# Side-chain replacements in a minibinder against a WYL domain-containing protein

The target was a WYL domain-containing protein from Clostridia.

Target sequence: MIQREKRYVEVDVRFSTEGRLRPLQIIFDKGQVYKIDKIKDICRRAADVGGVGGRYTCMIQGKERELWFEDGRWFVAAKVINEKTH

Starting binder sequence: SNEERALAILIRISRNLKRMGISPEDTLRAIERAGERPGGMVLPAIDAEALRRLARRAIEIVER

Backbone model:
């Protein structure tokens, strides 16, 4: 069984002159940068890992990923690796 | 002036974020963070102090 947790991530964004918010890239703790190639969908949902926010369905390196925007912060549903249980 | 044009854009940003349900505090934080990155906002040239001041004013205008 794969458990997932809310993991806050840094996301660089752009604000247009019309005030629209577009996420550009995700930056992880070790400085890895993942460019967001395309936004396929934006909707408001309750996340399985908790919270309610804007869900951005993105294309990143040819794969579909979900990115969440809640209360001014971004998060992803990351796999939890727990070596203590089976 | 650059400040007047910047204020108009910041008002649009603040309105958009308010429609998304973002609080005034989080709106200010998002604006400041975008301003730390080149290309994070399309604004006339202003320094960081002016950005913070104008963002607070834009948020106040939108909250009226």
């Amino acid at each position: 069984m794969i458990q997932r947790e809310k993991r806050y991530v840094e996301v660089d964004v752009r604000f247009s002159t019309e005030g629209r918010l577009r996420p550009l890239q995700i930056i992880f703790d070790k400085g890895q940068v993942y460019k967001i190639d395309k936004i396929k969908d934006i909707c408001r949902r309750a996340a399985d890992v908790g919270g309610v926010g804007g869900r951005y369905t993105c294309m990143i390196q040819g794969k579909e990923r979900e990115l969440w925007f809640e209360d001014g912060r971004w998060f992803v549903a990351a796999k939890v690796i727990n070596e203590k249980t089976h | 002036s650059n400040e007047e044009r910047a204020l108009a854009i910041l008002i649009r940003i603040s309105r958009n974020l308010k429609r998304m349900g973002i609080s005034p505090e989080d709106t200010l934080r998002a604006i400041e963070r975008a301003g730390e990155r080149p290309g994070g906002m399309v604004l006339p040239a202003i320094d960081a102090e002016a950005l913070r001041r104008l963002a607070r004013r834009a948020i106040e205008i939108v909250e009226r």

All structures and binding outcomes described here were predicted by computation, and none was measured.

## 1. N16W and R37Y

With N16W and R37Y, the variant was expected to be a far weaker binder than the starting design, which remained the parent (the best design so far). Binder Asn16, in helix 1, had rested against target Gly19 and hydrogen-bonded to its backbone, while the binder's loop residue Arg37 had formed a salt bridge with target Asp12. The variant had no reliable pose. Tryptophan may have been too bulky so near the target backbone, but the two effects could not be separated.

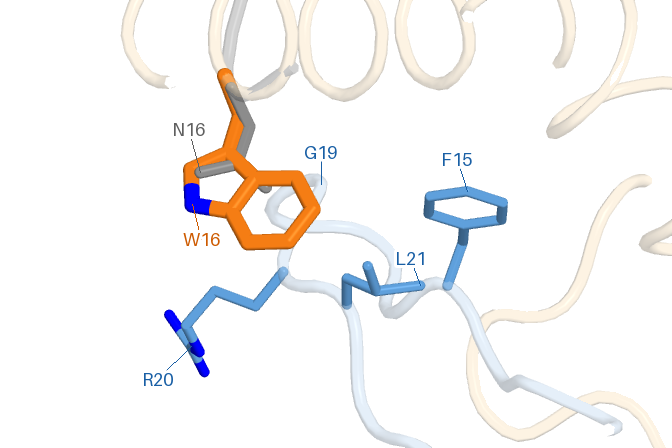
N16W laid onto the parent's pose, with the old side chain gray, the new one orange, and target Phe15, Gly19, Arg20 and Leu21 blue. Each close-up shows one of several predicted models, with close polar atoms joined by dashes; the description keeps to bonds found in a majority of the models.

## 2. M41S

M41S alone was expected to give a weaker binder and was dropped. The binder's loop residue Met41 had lain against target Phe15, and with serine the complex could not be modelled confidently. A small polar side chain probably covered the aromatic ring poorly.

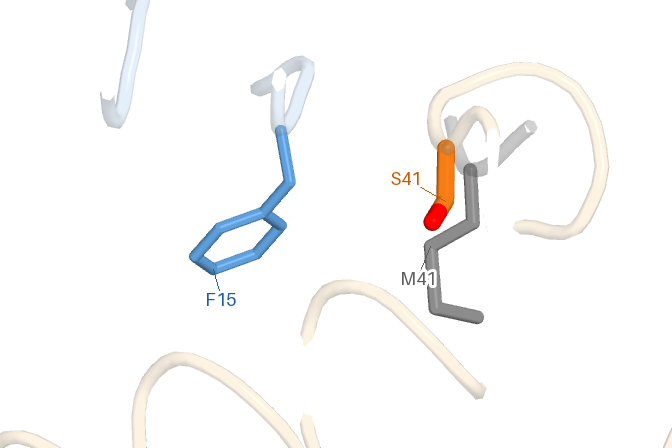
M41S beside target Phe15.

## 3. L17V and D26T

Pairing L17V with D26T weakened predicted binding, so the parent stayed. Binder Leu17, in helix 1, had touched target Phe15, and binder Asp26, in helix 2, had sat against the like-charged target Asp71. No dependable pose emerged. Removing that repulsion seemed unlikely to hurt, but valine may have fallen short of the ring, and both new residues were beta-branched, a shape that helices tend to disfavor.

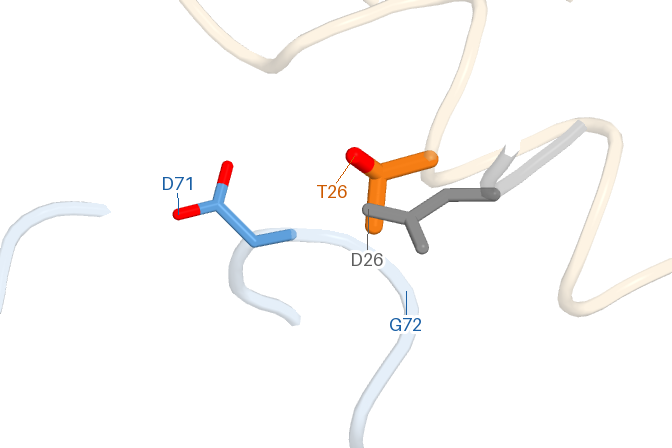
D26T near target Asp71 and Gly72.

## 4. R12E and M20L

The variant carrying R12E and M20L, both in helix 1, was expected to be a much weaker binder and was discarded. Binder Arg12 had hydrogen-bonded to the backbone of target Thr17 and leaned on target Glu18. Binder Met20 had only grazed target Arg44, Tyr56 and Phe69. Placing one glutamate beside another could have caused repulsion, although the uncertain pose and the second replacement left the cause open.

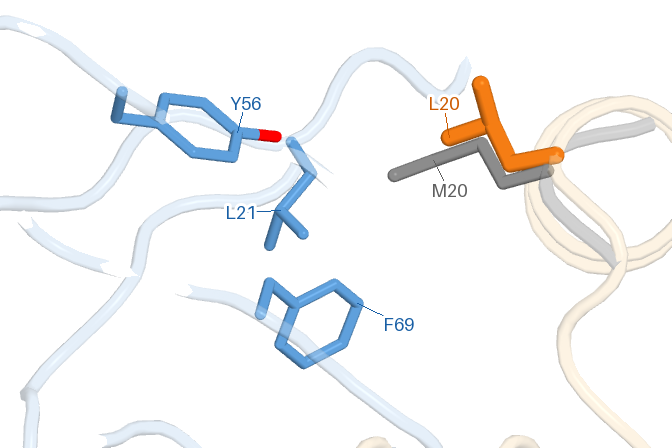
M20L laid onto the parent's pose, near target Leu21, Tyr56 and Phe69.

## 5. I9W and R12T

A weaker binder was also expected from I9W with R12T, and neither was kept. Binder Ile9, in helix 1, and Arg12 had both contacted target Thr17, and the variant could not be placed with confidence. The large indole may have crowded this target loop, or threonine may have suited the helix poorly.

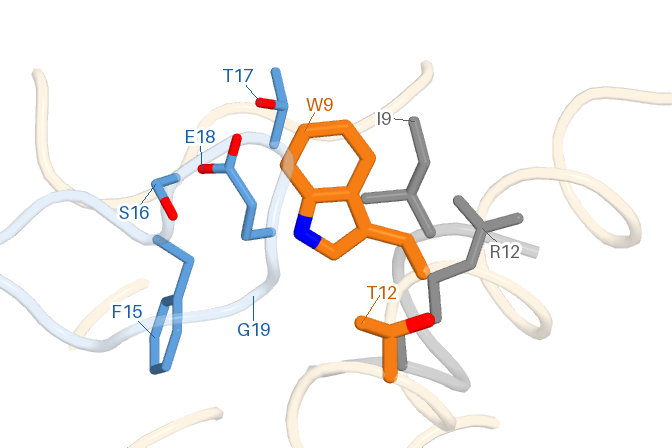
I9W and R12T beside the target stretch from Phe15 to Gly19.

## 6. R12N

R12N left predicted binding about the same, and the parent was retained. Like arginine, binder Asn12 hydrogen-bonded to the backbone of target Thr17 and touched target Glu18. The position apparently needed neither a long side chain nor a positive charge.

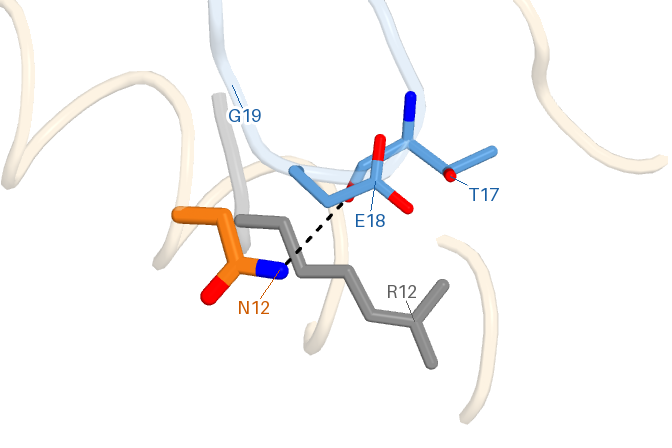
R12N with target Thr17, Glu18 and Gly19.

## 7. N16H and R37E

Together, N16H and R37E were expected to make a far weaker binder, and the parent stood. With no trustworthy pose, the fate of binder Asn16's hydrogen bond to target Gly19 was unknown. Histidine may have fitted that spot badly, while glutamate at binder position 37 would have faced target Asp12 with a like charge in place of a salt bridge.

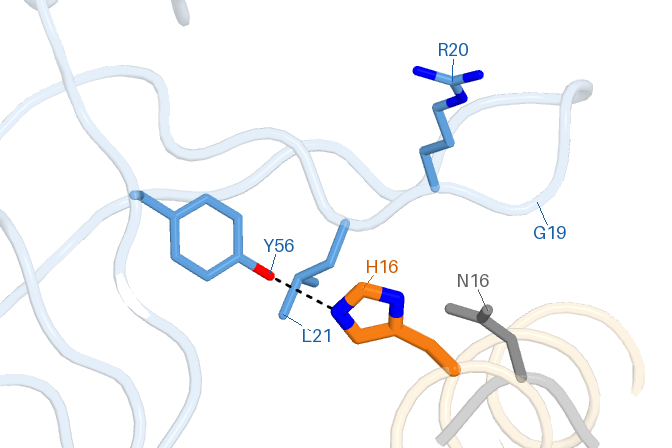
N16H among target Gly19, Arg20, Leu21 and Tyr56.

## 8. I13V

The I13V variant was expected to bind about as well as the parent and was not adopted. In helix 1, binder Val13 kept isoleucine's contacts with target Phe15 and Gly19, suggesting that a slightly smaller hydrophobic group sufficed.

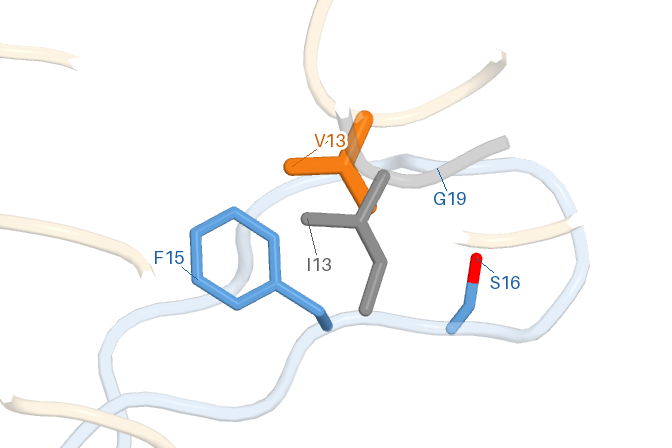
I13V with target Phe15, Ser16 and Gly19.

## 9. D26A

D26A was expected to yield a stronger binder, and this variant became the parent. Binder Ala26 still touched target Asp71, now without a negative charge of its own. In the adjoining binder loop, Ile22 gained contact with that aspartate and the Ser23 backbone hydrogen-bonded to it. Relief of repulsion probably let the loop settle closer. Threonine had also removed the charge in variant 3, where its shape or the accompanying L17V may have masked any benefit.

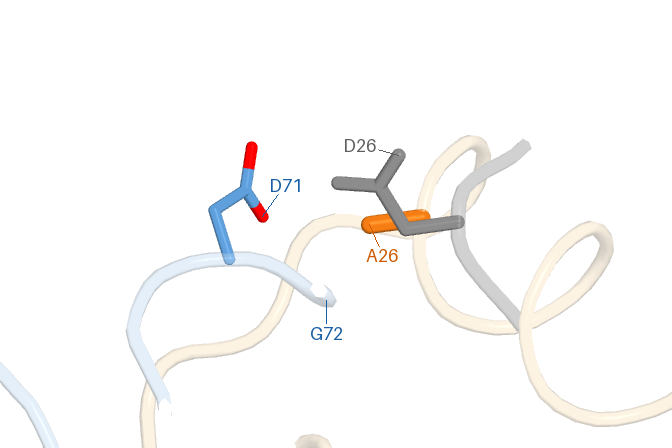
D26A beside target Asp71 and Gly72.

## 10. I22T and V42P

Adding the loop replacements I22T and V42P strengthened predicted binding, and both were carried forward. Binder Val42 had touched only target Thr17, whereas Pro42 lay along Phe15, Ser16 and Thr17. Binder Thr22 kept isoleucine's contact with target Asp71 but lost that with Phe69, which binder Leu17 now reached. Proline may have stiffened its loop while covering more of the target strand, though neither replacement was tested alone.

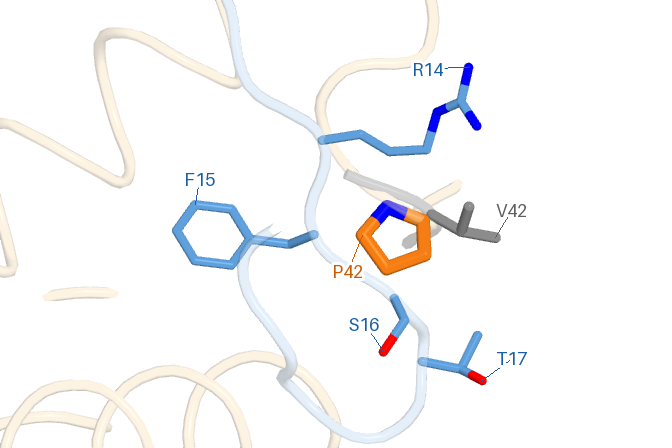
V42P along target Arg14, Phe15, Ser16 and Thr17.

## 11. M41I

Little change in binding was expected from M41I, so methionine stayed. Binder Ile41 only brushed target Phe15, against which methionine had packed. Set beside the serine result, this suggested that hydrophobic character mattered more here than close contact with the ring.

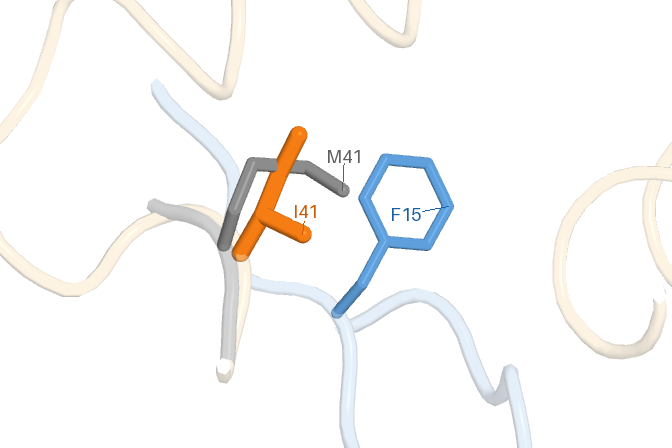
M41I next to target Phe15.

## 12. L17W and R19Y

The helix 1 pair L17W and R19Y was expected to produce a much weaker binder and was set aside. Binder Leu17 had contacted target Phe15 and Phe69, while binder Arg19 had scarcely reached target Arg44. The variant found no convincing pose. Tryptophan plausibly overfilled the space by the two rings, although a contribution from tyrosine could not be excluded.

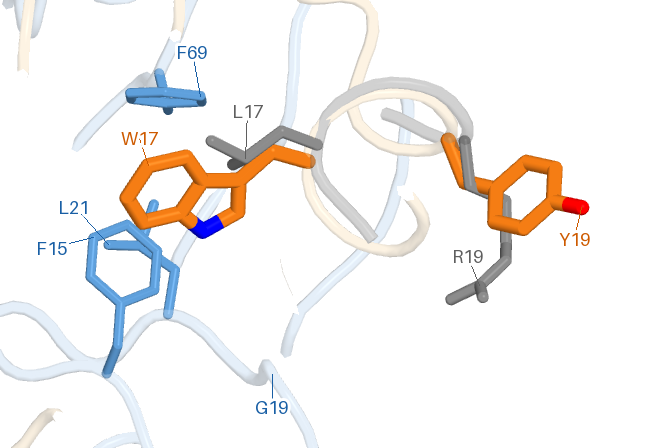
L17W and R19Y laid onto the parent's pose, with target Phe15, Gly19, Leu21 and Phe69.

## 13. A30V and G40S

With A30V and G40S, the variant was expected to be a stronger binder and became the parent. In helix 2, binder Ala30 had hardly reached target Phe15, but valine packed against both Phe15 and Gly72. The binder's loop residue Ser40 kept glycine's backbone-to-backbone hydrogen bond with target Phe15 and added a bond to the backbone of target Val13.

Elsewhere, binder Ile9 lost contact with target Thr17, binder Ile13 with target Gly19, and binder Met20 lost a backbone hydrogen bond to target Arg44. Fuller packing, the new hydrogen bond or both presumably outweighed these losses.

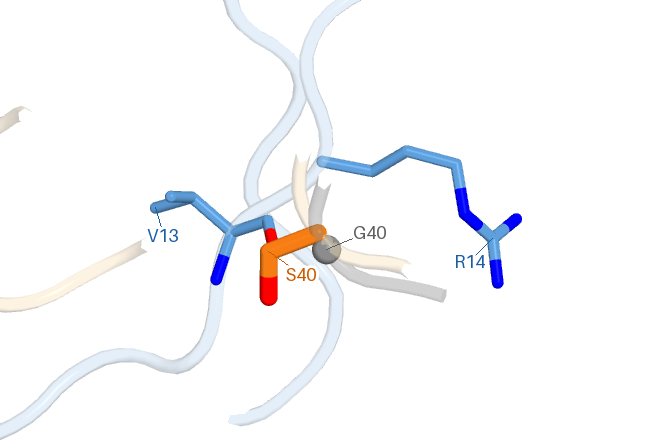
G40S beside target Val13 and Arg14.

## 14. R12A

Predicted binding was essentially unchanged by R12A, which was not kept. Binder Ala12 still touched target Glu18 but gave up the hydrogen bond to target Thr17, while binder Arg29 gained one to the backbone of target Asp71. The lost bond seemed dispensable, or at least easily offset.

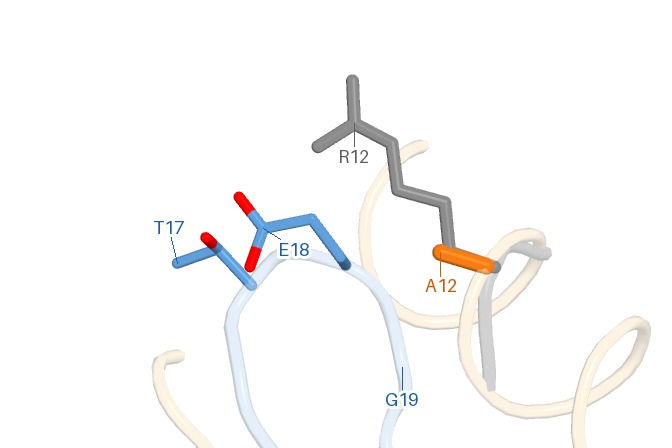
R12A near target Thr17, Glu18 and Gly19.

## 15. M41L and D47S

M41L with D47S was expected to give a comparable binder, leaving the parent in place. Binder Leu41 lay against target Phe15 as methionine had, again consistent with a need for hydrophobicity. Binder loop position 47 made no lasting target contact with either side chain. Binder Ile9, Ile13 and Ala34 regained contact with target Thr17, Gly19 and Phe15, respectively, without evident benefit.

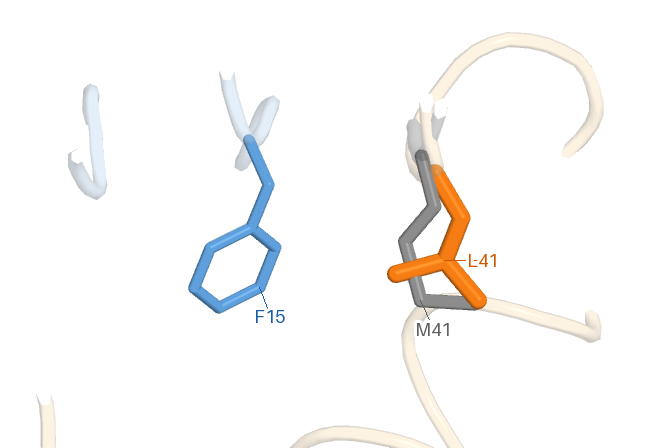
M41L beside target Phe15.

## 16. L17P and R33V

A far weaker binder was expected when L17P was combined with R33V, and both were dropped. The replacements removed binder Leu17, which had touched target Phe15 and Phe69, and binder Arg33 in helix 2, which had formed a salt bridge with target Glu10. No reliable pose remained. Lacking a backbone amide hydrogen, proline may also have disrupted helix 1.

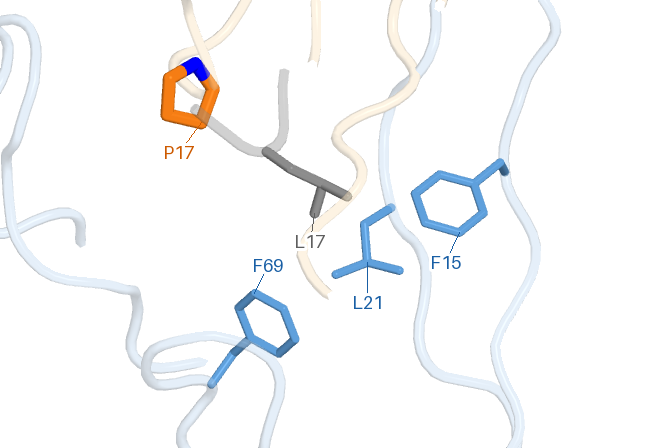
L17P laid onto the parent's pose, near target Phe15, Leu21 and Phe69.

## 17. A26Y and P42L

The variant with A26Y and P42L was expected to be a weaker binder, so the parent stayed. Binder Tyr26 touched target Asp71 as alanine had. Binder Leu42 kept proline's contact with target Thr17 but lost those with Phe15 and Ser16. Renewed contacts of binder Ile9 with target Thr17 and binder Ala34 with target Phe15 did not compensate. The result fitted a useful role for proline, though tyrosine's bulk may also have been costly.

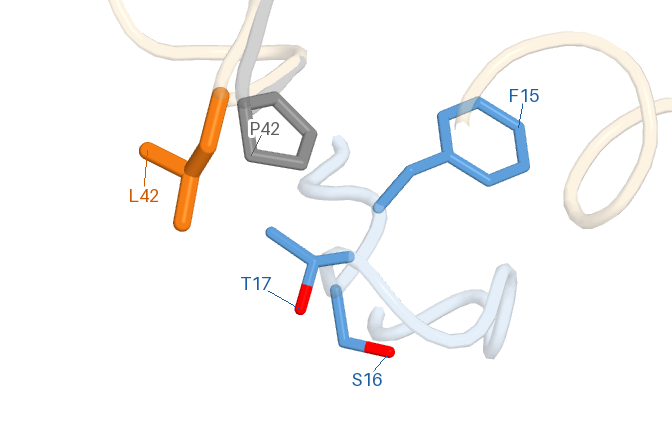
P42L along target Phe15, Ser16 and Thr17.

## 18. R33N and R37N

R33N and R37N together were expected to leave binding about level, and were not adopted. Both salt bridges disappeared: binder Asn33 had no persistent target contact, and binder Asn37 only grazed target Asp12. Binder Ser40 also lost its bond to target Val13, while binder Arg29 gained one to the backbone of target Asp71.

The salt bridges apparently contributed little overall, perhaps because water competes well for charged groups. By inference, their loss alone was unlikely to explain variants 1, 7 and 16, which pointed toward binder positions 16 and 17.

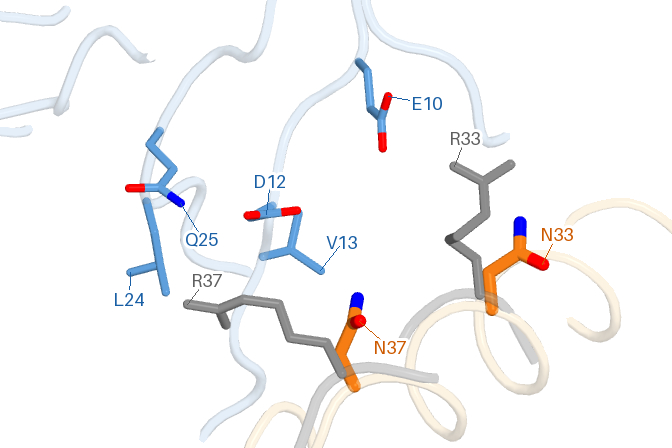
R33N and R37N with target Glu10, Asp12, Val13, Leu24 and Gln25.

## The resulting design

Variant 13 was the best overall, carrying I22T, D26A, A30V, G40S and V42P. It had a confidently predicted interface and was expected to be a far stronger binder than the starting design.

Final binder sequence: SNEERALAILIRISRNLKRMGTSPEATLRVIERAGERPGSMPLPAIDAEALRRLARRAIEIVER

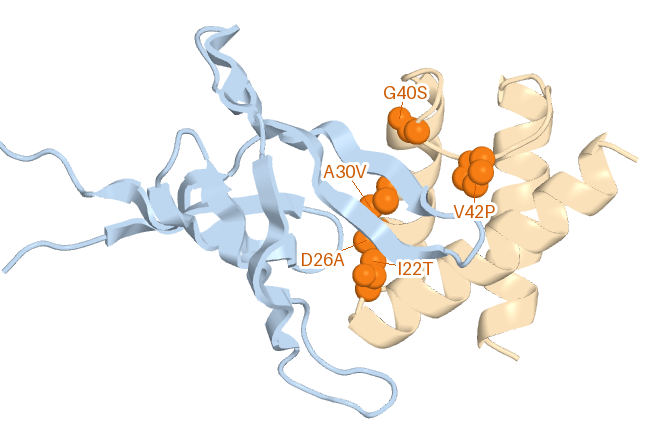
The whole final complex, with the target pale blue, the binder pale orange and the side chains that differ from the start as orange spheres.

## What this target wanted from a binder

The predictions favored a hydrophobic surround for target Phe15, supplied by binder Ile13, Leu17, Val30, Met41 and Pro42. Binder Leu17 and Met20 extended this patch to target Phe69, with the methionine also reaching target Leu21 and Tyr56. Binder position 13 accepted valine, and position 41 accepted leucine or isoleucine but not serine.

Around that patch, the favored design used small polar residues to bond with the target backbone: binder Asn16 with target Gly19, and binder Ser40 with target Val13 and Phe15. Near target Asp71, the predictions favored a small, uncharged alanine at binder position 26, alongside binder Thr22 and Ser23. Of the retained replacements, only D26A was tested alone, and the others were supported as pairs. The arginines at binder positions 12, 33 and 37 could give way to asparagine at little predicted cost.

The predictions argued against an acidic side chain facing target Asp71, and possibly Glu18 or Asp12. On the less certain evidence of paired replacements, they also disfavored aromatic side chains at binder positions 9, 16, 17 and 26, valine or proline in place of binder Leu17, and leucine in place of binder Pro42.